Designing a minibinder against a rhodanese-like protein

A tryptophan sits in a loop of our target, a rhodanese-like domain-containing protein from a Saprospiraceae bacterium. Around it lies a largely helical surface that mixes hydrophobic side chains with positively charged ones, and this is the site we are addressing.

Here is the target: MFVRTFFYFLMAISLAFGFTQCSGQSKPVNVTELLAKKPGILIDVRTNDEWNSGHRPEALHYDWNSGDFQRATLKLDKSKTYYLYCAAGVRAGKAADYMKSMGFKNVVNLGGYSDLR

And here is the starting binder, 94 residues long: EEIEIPFTEEEIEEFMEDIMEEYAEDDETTSRTYRAPKIDDDGSLEYMKVVVFKDSDSGLLTVTLQIYDENGDQLLTALLLYNADDDEKEFYIN

The two are predicted to dock like this:
């Protein structure tokens, strides 16, 4: 009760974190070519089981669902470029929004693992 | 309106827990920017940004807190992770 009233009346500026994620999920991504043209850090945000079933050899692994990804961002260099992927692009989208909120400057959602070549 | 920014590690954690509880029932990610009501000894102002991330798929609730000086340089980052399934909470501060 008191908290809700305080919330509505005391916010000077409220910026909803709006994101317009347009997903071109059908387009393959050439990871080797991408990293050669614009170097960056590739991160797989899938579960351990998904990672063990097959993953990009270039990727670091930080599970979004477990909180490993969120913990890892405390130690990551915010000025570098990050390329995120998951199974279908949804978790990578959430992870990208999270990194941007933390002040990371260059974060790209690559979509799903099956769309990477 | 003026709002007092937490200063000690314990005060920061308590504030983030209060935010977590207040916004846990919202269905959307929330971002709030607080202007510093307190001036440092040298008269500079500080800004606080608090974001609540709610992920219904994992059941994980995340609160981030960042404090900036008036030049926009990040002075402090804190992270609160809450897993509602386990009722477990983790707090980190840099």
């Amino acid at each position: 009760m008191f908290v809700r009233t305080f919330f509505y009346f005391l916010m000077a500026i409220s910026l909803a974190f709006g994101f317009t994620q347009c997903s071109g999920q059908s387009k393959p991504v050439n990871v080797t070519e991408l990293l050669a043209k614009k170097p960056g850090i590739l991160i797989d945000v899938r579960t351990n089981d998904e990672w063990n079933s097959g993953h990009r050899p270039e990727a670091l692994h930080y599970d979004w669902n477990s909180g490993d990804f969120q913990r890892a961002t405390l130690k990551l260099d915010k000025s570098k470029t990050y390329y995120l992927y998951c199974a279908a692009g949804v978790r990578a989208g959430k992870a990208a929004d999270y990194m941007k909120s933390m002040g990371f400057k260059n974060v790209v959602n690559l979509g799903g693992y099956s769309d990477l070549r | 309106e003026e709002i007092e920014i937490p200063f000690t590690e314990e005060e920061i954690e308590e504030f983030m827990e209060d935010i977590m509880e207040e916004y846990a029932e919202d269905d959307e990610t929330t971002s709030r920017t607080y202007r510093a009501p307190k001036i440092d000894d040298d008269g500079s102002l500080e800004y606080m940004k608090v974001v609540v991330f709610k992920d219904s798929d994992s059941g994980l609730l995340t609160v981030t807190l960042q404090i900036y000086d008036e030049n926009g340089d990040q002075l402090l980052t804190a992270l609160l992770l809450y897993n509602a399934d386990d009722d477990e909470k983790e707090f980190y501060i840099n």

Structures and outcomes alike are computed, so each verdict on binding is a prediction from a modeled interface and not a measurement.

The binder meets the site with a sheet. Its D55 hydrogen-bonds to that tryptophan, the target's W64, and joins D57 in salt bridges to the target's K94. The binder's T62, T64 and Q66 cover the target's Y98 and M102, while its L79, L81 and Y92 lie over the target's helix bearing Q70, R71 and L74. In each round, a script makes replacements in the binder, and we compare the result with the current lead, the best design so far.

Round one combines S58H/Y92W, and is predicted to be severely damaging. In a binder loop, H58 keeps serine's contact with the target's N65 and adds a hydrogen bond. On the fifth strand, W92 rests on the target's R71 and L74 as tyrosine did. But the pose shifts, and the binder picks up the target's R4 and F7, near its N-terminus. Extra bulk may be the trouble, though we cannot say at which position.

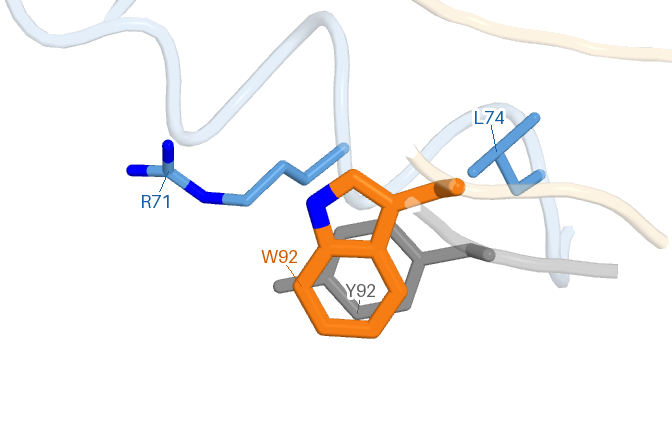
Y92W beside the target's R71 and L74, with the old side chain in gray, the new one in orange and target residues in blue. Only one of the repeated predictions is pictured each time, with dashes for its possible hydrogen bonds; the text counts only contacts that most of the models share.

Round two, E22F, is predicted to be tolerated, with no real change. This position in the binder's first helix has no lasting contact with the target, whether acidic or aromatic. We keep the starting design.

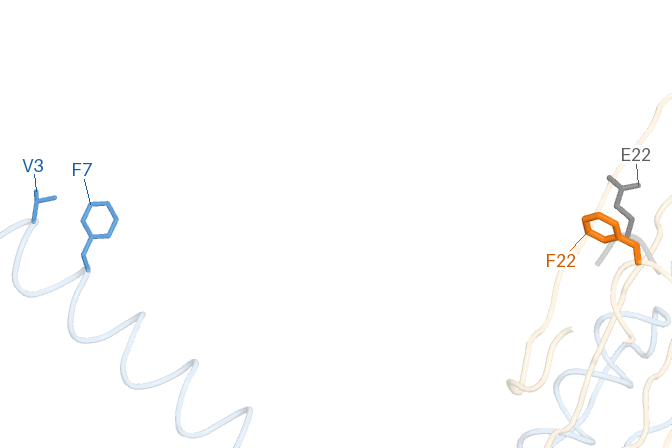
E22F, shown with the target's V3 and F7.

In round three we have Q74E, which is predicted to be advantageous. The glutamine in this binder loop hydrogen-bonds to the target's K78; glutamate forms a salt bridge with it, and the pose shifts. A side chain of nearly the same shape now complements the lysine's charge, which plausibly explains the gain. Q74E is carried forward in the current lead.

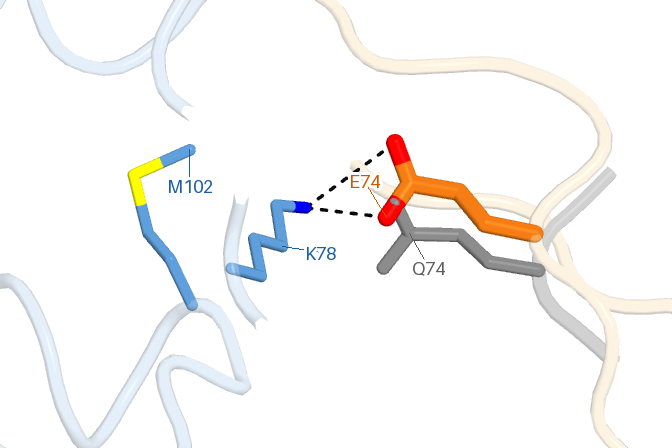
Q74E with the target's K78 and M102.

Round four pairs E13R/L61M, and the prediction is that both together are tolerated. Neither position, in the binder's first helix and third strand, engages the target before or after. A contact appears between the binder's P37 and the target's L10, without apparent benefit, and the lead stands.

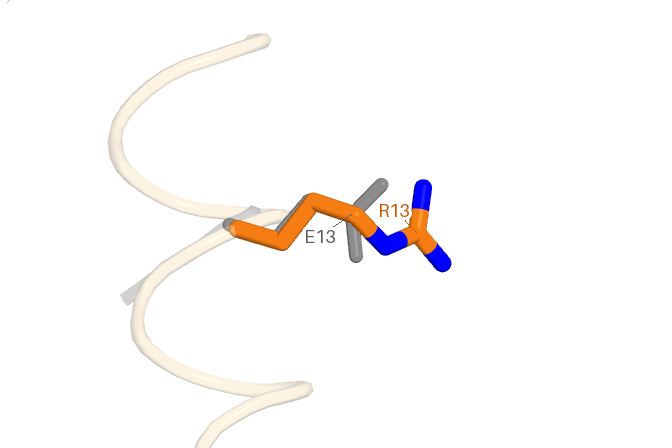
E13R, with the old binder laid onto the new pose and no target residue near enough to draw.

For L60F/E90S, in round five, the predicted effect is severely damaging. On the third strand, leucine only grazes the target's W64 loop, whereas phenylalanine presses against N65 and S66. On the fifth, serine gives up glutamate's salt bridge to the target's R71, and the binder's L81 loses that arginine too. Abandoning R71 is a reasonable suspect, but the larger ring could share the blame.

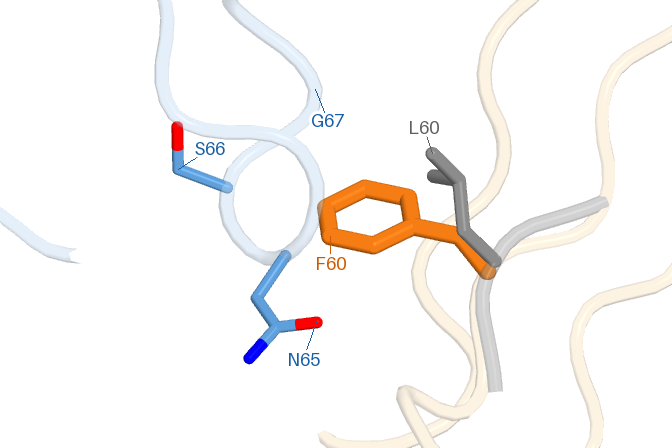
L60F with the target's N65, S66 and G67, the old binder laid onto the new pose.

Round six makes the single replacement S58D, predicted to be heavily damaging. Aspartate loses serine's contact with the target's N65. Farther away, the binder's F53 leaves the target's K94, and its N94 loses a hydrogen bond to the backbone of the target's L74; new contacts with the target's Q70 and R4 do not compensate. Perhaps another negative charge fits poorly beside the binder's D55 and D57.

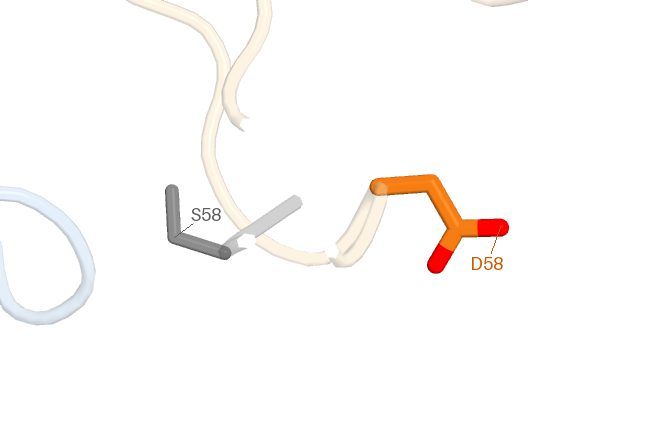
S58D, the old binder laid onto the new pose, with no target residue within drawing range.

Round seven brings D57Y/T77Q, a pair predicted to be tolerated. Tyrosine surrenders the loop's salt bridge to the target's K94 and merely brushes it and N65. Meanwhile, on the fourth strand, glutamine reaches farther than threonine, lying against the target's L74 and hydrogen-bonding to its backbone and to K78. A gain may offset a loss, or both may be minor. Neither replacement is kept.

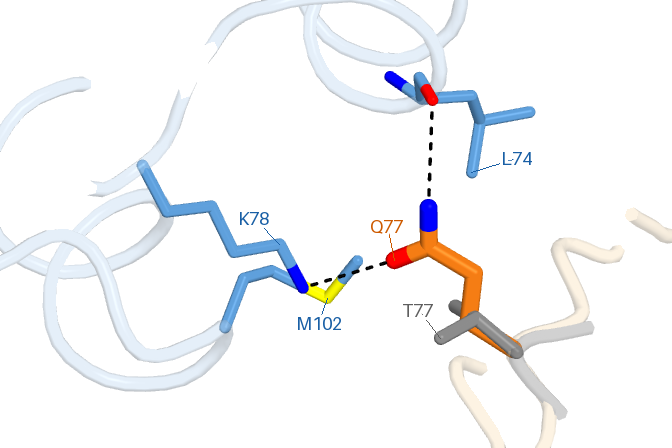
T77Q among the target's L74, K78 and M102, with the old binder laid onto the new pose.

With D57W/E74Y in round eight, we get a severely damaging prediction. W57 has no stable partner, and the binder's Y74 moves to the target's G103, so the salt bridges from these positions to K94 and K78 both go. Since D57 could be replaced in round seven, suspicion leans toward the loss of E74, although that earlier round had a different aromatic and a possible compensation.

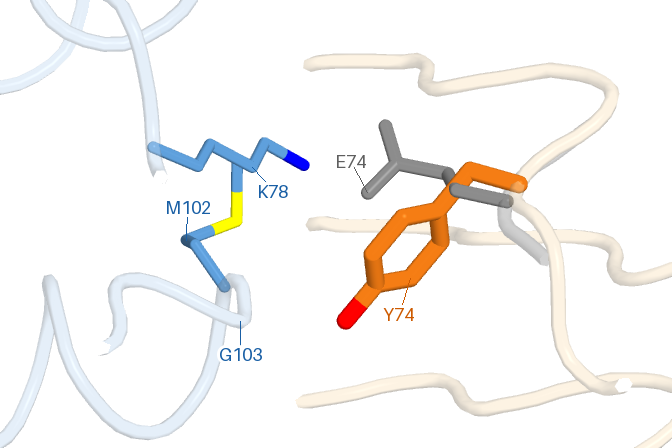
E74Y with the target's K78, M102 and G103, the old binder laid onto the new pose.

Round nine, K49L, is predicted to be damaging. From the binder's second strand, lysine donates a hydrogen bond to the backbone of the target's S101. Leucine is shorter, has no side-chain donor and hardly reaches that serine. The long, polar side chain seems to be what this spot calls for.

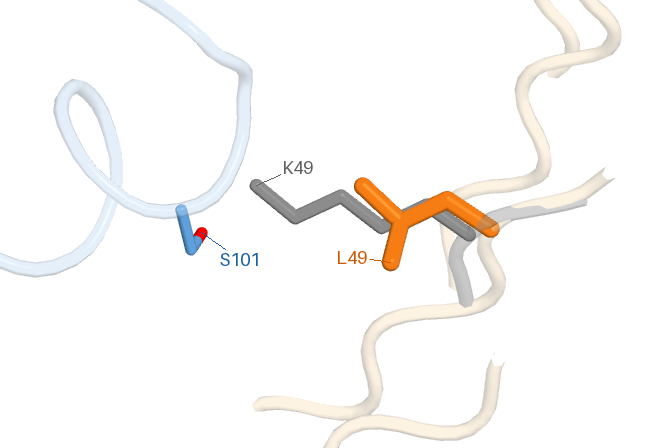
K49L near the target's S101, with the old binder laid onto the new pose.

In round ten, K49G/F53H comes out as damaging in the prediction. Glycine also forfeits the bond to S101. Along the same strand, phenylalanine sits against the target's W64 and K94, but the smaller, more polar histidine only skims W64. The binder's D55 packs less closely with K94, while its M48 finds the target's L10. Losing K49 could suffice to explain the result, so the cost of F53H stays uncertain.

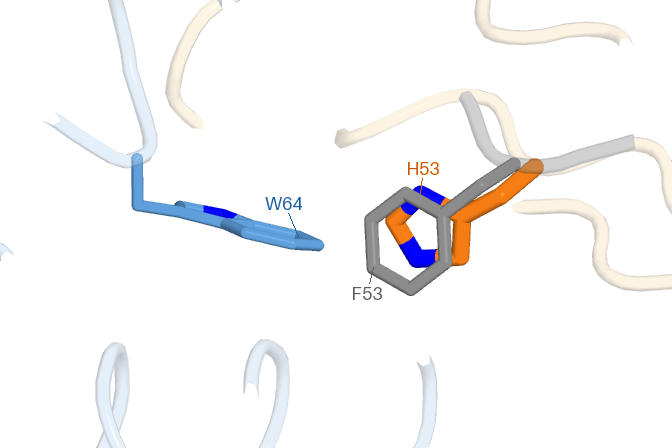
F53H beside the target's W64, the old binder laid onto the new pose.

Round eleven tries Q66L, which is predicted to be tolerated. In the current lead, this third-strand glutamine both touches the target's M102 and hydrogen-bonds to its backbone. Leucine keeps only the packing, which suits a methionine. Nearby, the binder's T64 trades packing on the target's Y98 for a hydrogen bond, and its T62 meets the target's Q70. With nothing gained overall, glutamine stays.

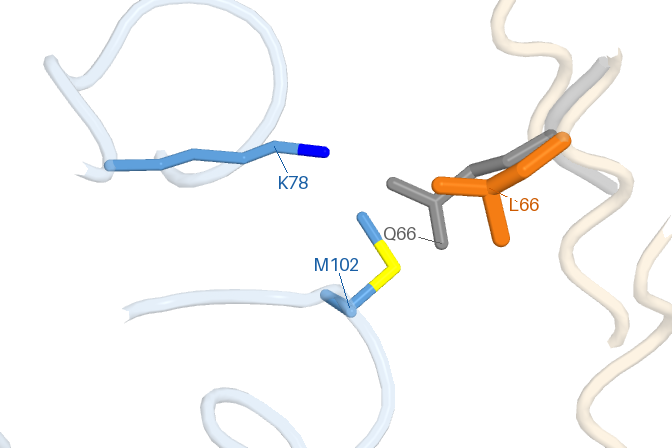
Q66L with the target's K78 and M102, the old binder laid onto the new pose.

Y92Q, in round twelve, is likewise predicted to be tolerated. Glutamine lets go of the target's R71 but still lies on its L74. So an aromatic ring appears optional here, although the lead retains it.

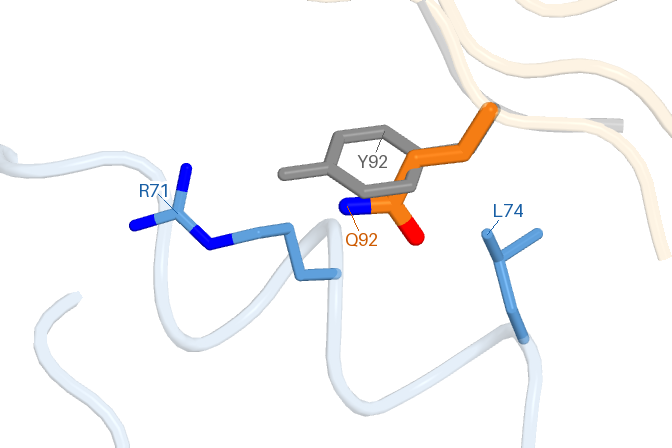
Y92Q with the target's R71 and L74, the old binder laid onto the new pose.

Round thirteen joins K54P/S58A, and the combination is predicted to be advantageous. Position 54, on the second strand, makes no steady contact as lysine or proline. Alanine preserves the loop's contact with the target's N65, and the binder's L60 now settles there too, while its L81 leaves the target's Q70 and R71. Proline may stiffen the approach to the loop, and a small, uncharged residue may suit position 58, consistent with the histidine and aspartate designs. We cannot divide the credit. Both replacements join Q74E in the current lead.

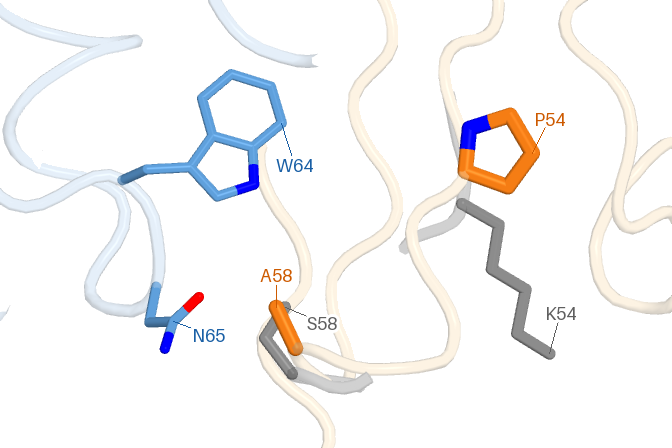
S58A and K54P, shown with the target's W64 and N65.

Round fourteen is T77V, predicted to be tolerated and essentially neutral. By now the binder's threonine rests on the target's L74, and valine, with much the same shape, does so too. The binder's L81 regains the target's Q70, but the lead is unchanged. The hydroxyl seems dispensable.

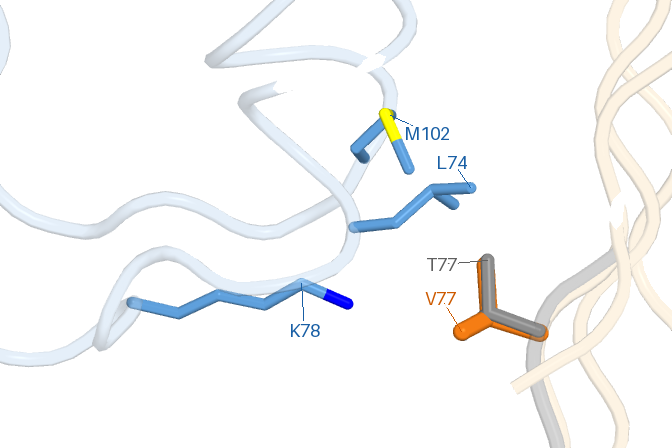
T77V with the target's L74, K78 and M102.

The prediction for round fifteen, L60N, is damaging. Asparagine exchanges leucine's packing on the target's N65 for a hydrogen bond to its backbone. The pose shifts, and the binder's L81 returns to the target's Q70 and R71. A new hydrogen bond need not be a gain: leucine's shape and nonpolar surface may seat this edge better.

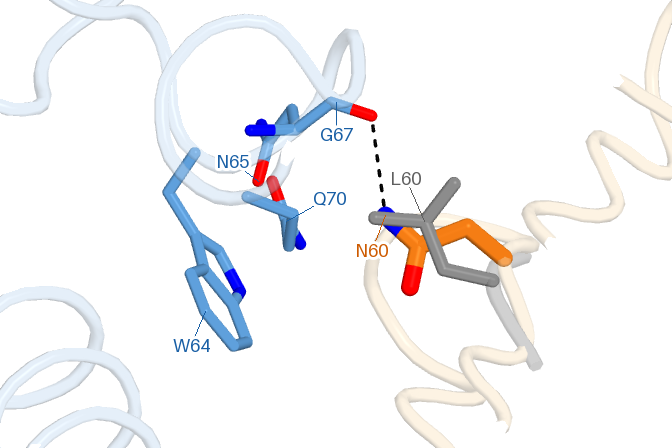
L60N among the target's W64, N65, G67 and Q70.

Round sixteen, D26A/T77V, is predicted to be tolerated. The binder's loop position 26 stays clear of the target, and valine again takes over threonine's contact with the target's L74. The binder's V51 slips off the target's S101 at no evident cost, and we keep the lead.

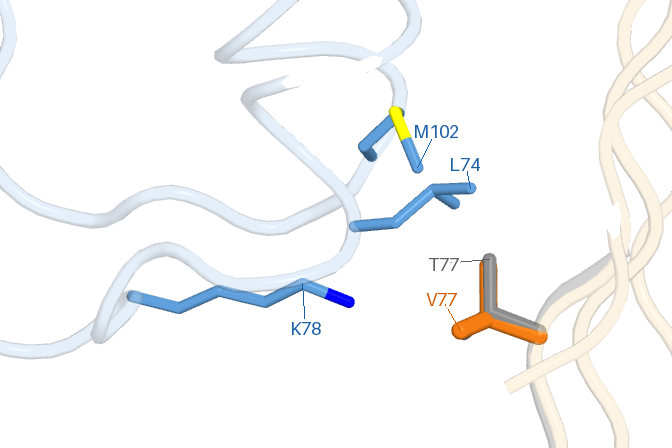
T77V in the D26A/T77V design, with the target's L74, K78 and M102.

In round seventeen, T33E/I93E is predicted to be severely damaging. Neither original residue, on the first and fifth strands, holds the target; afterward E33 still does not, and E93 just grazes the target's V3. Yet the pose shifts, the binder's L60 loses the target's N65, and its P54 and S56 meet the target around F17 and G18. Direct contacts at the replaced positions do not explain this. Added charges might unsettle the binder's own sheet.

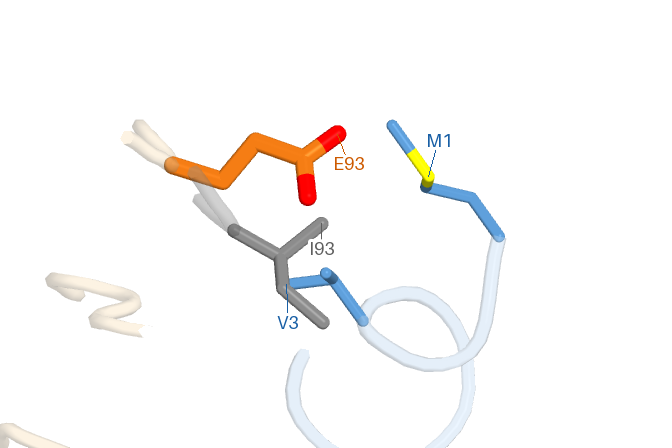
I93E with the target's M1 and V3, the old binder laid onto the new pose.

Round eighteen reverses a charge with E28K, and is predicted to be tolerated. This binder loop position has no steady target partner with either charge, and the lead stays as it is.

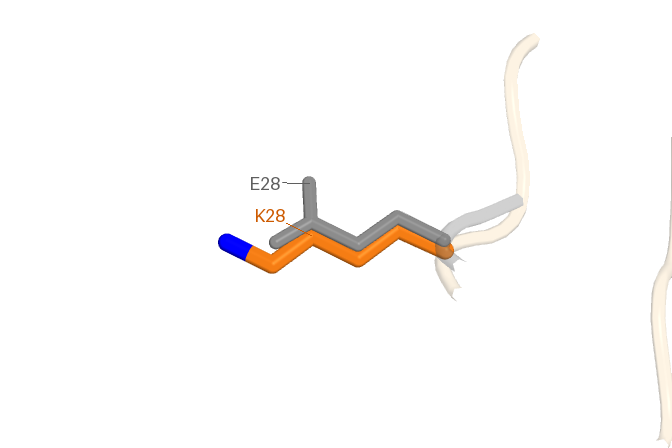
E28K, with the old binder laid onto the new pose and no target residue close enough to show.

The best design overall is therefore K54P/S58A/Q74E. It is predicted to bind better than the start, and its modeled interface is a confident one.

Its sequence is: EEIEIPFTEEEIEEFMEDIMEEYAEDDETTSRTYRAPKIDDDGSLEYMKVVVFPDSDAGLLTVTLQIYDENGDELLTALLLYNADDDEKEFYIN

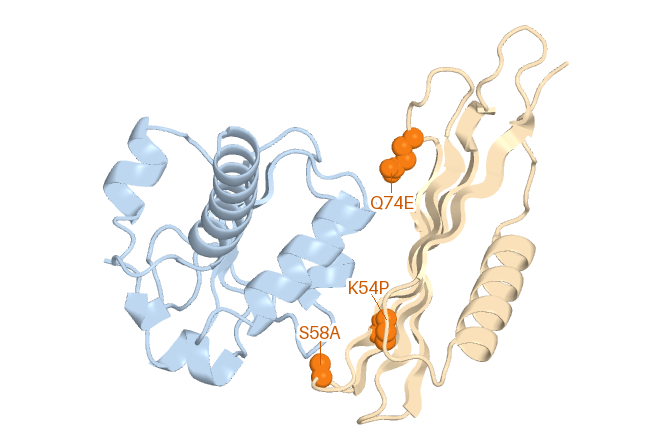
The whole final complex, with the target pale blue, the binder pale orange and side chains that differ from the start as orange spheres.

So what does this target want? The predictions favor a binder that answers its positive charges, most clearly with glutamate at binder position 74 facing K78. The binder's D55 and E90 pair with the target's K94 and R71, though neither is tested alone, and D57 looks more negotiable. At position 49, they favor a long hydrogen-bond donor reaching the backbone of the target's S101.

Between these polar anchors, the best model has the binder's F53 against the target's W64 and Y98, its T62 and T64 over Y98, and its L79 on the target's Q70, R71 and L74. Beside the target's N65, the predictions favor a small, uncharged residue at binder position 58 and leucine at 60, with proline at 54 accompanying the alanine. Binder positions 66, 77 and 92 accept some variety while staying against the target's M102 or L74.

The predictions argue against aspartate at 58, asparagine at 60 and a short nonpolar residue at 49. Less certainly, because these come in pairs, they discourage bulky rings at 58, 60 and 74, removing the acid at 90, and adding acids at 33 and 93. And extra contacts with the target's N-terminal stretch bring no predicted improvement in any round where they appear.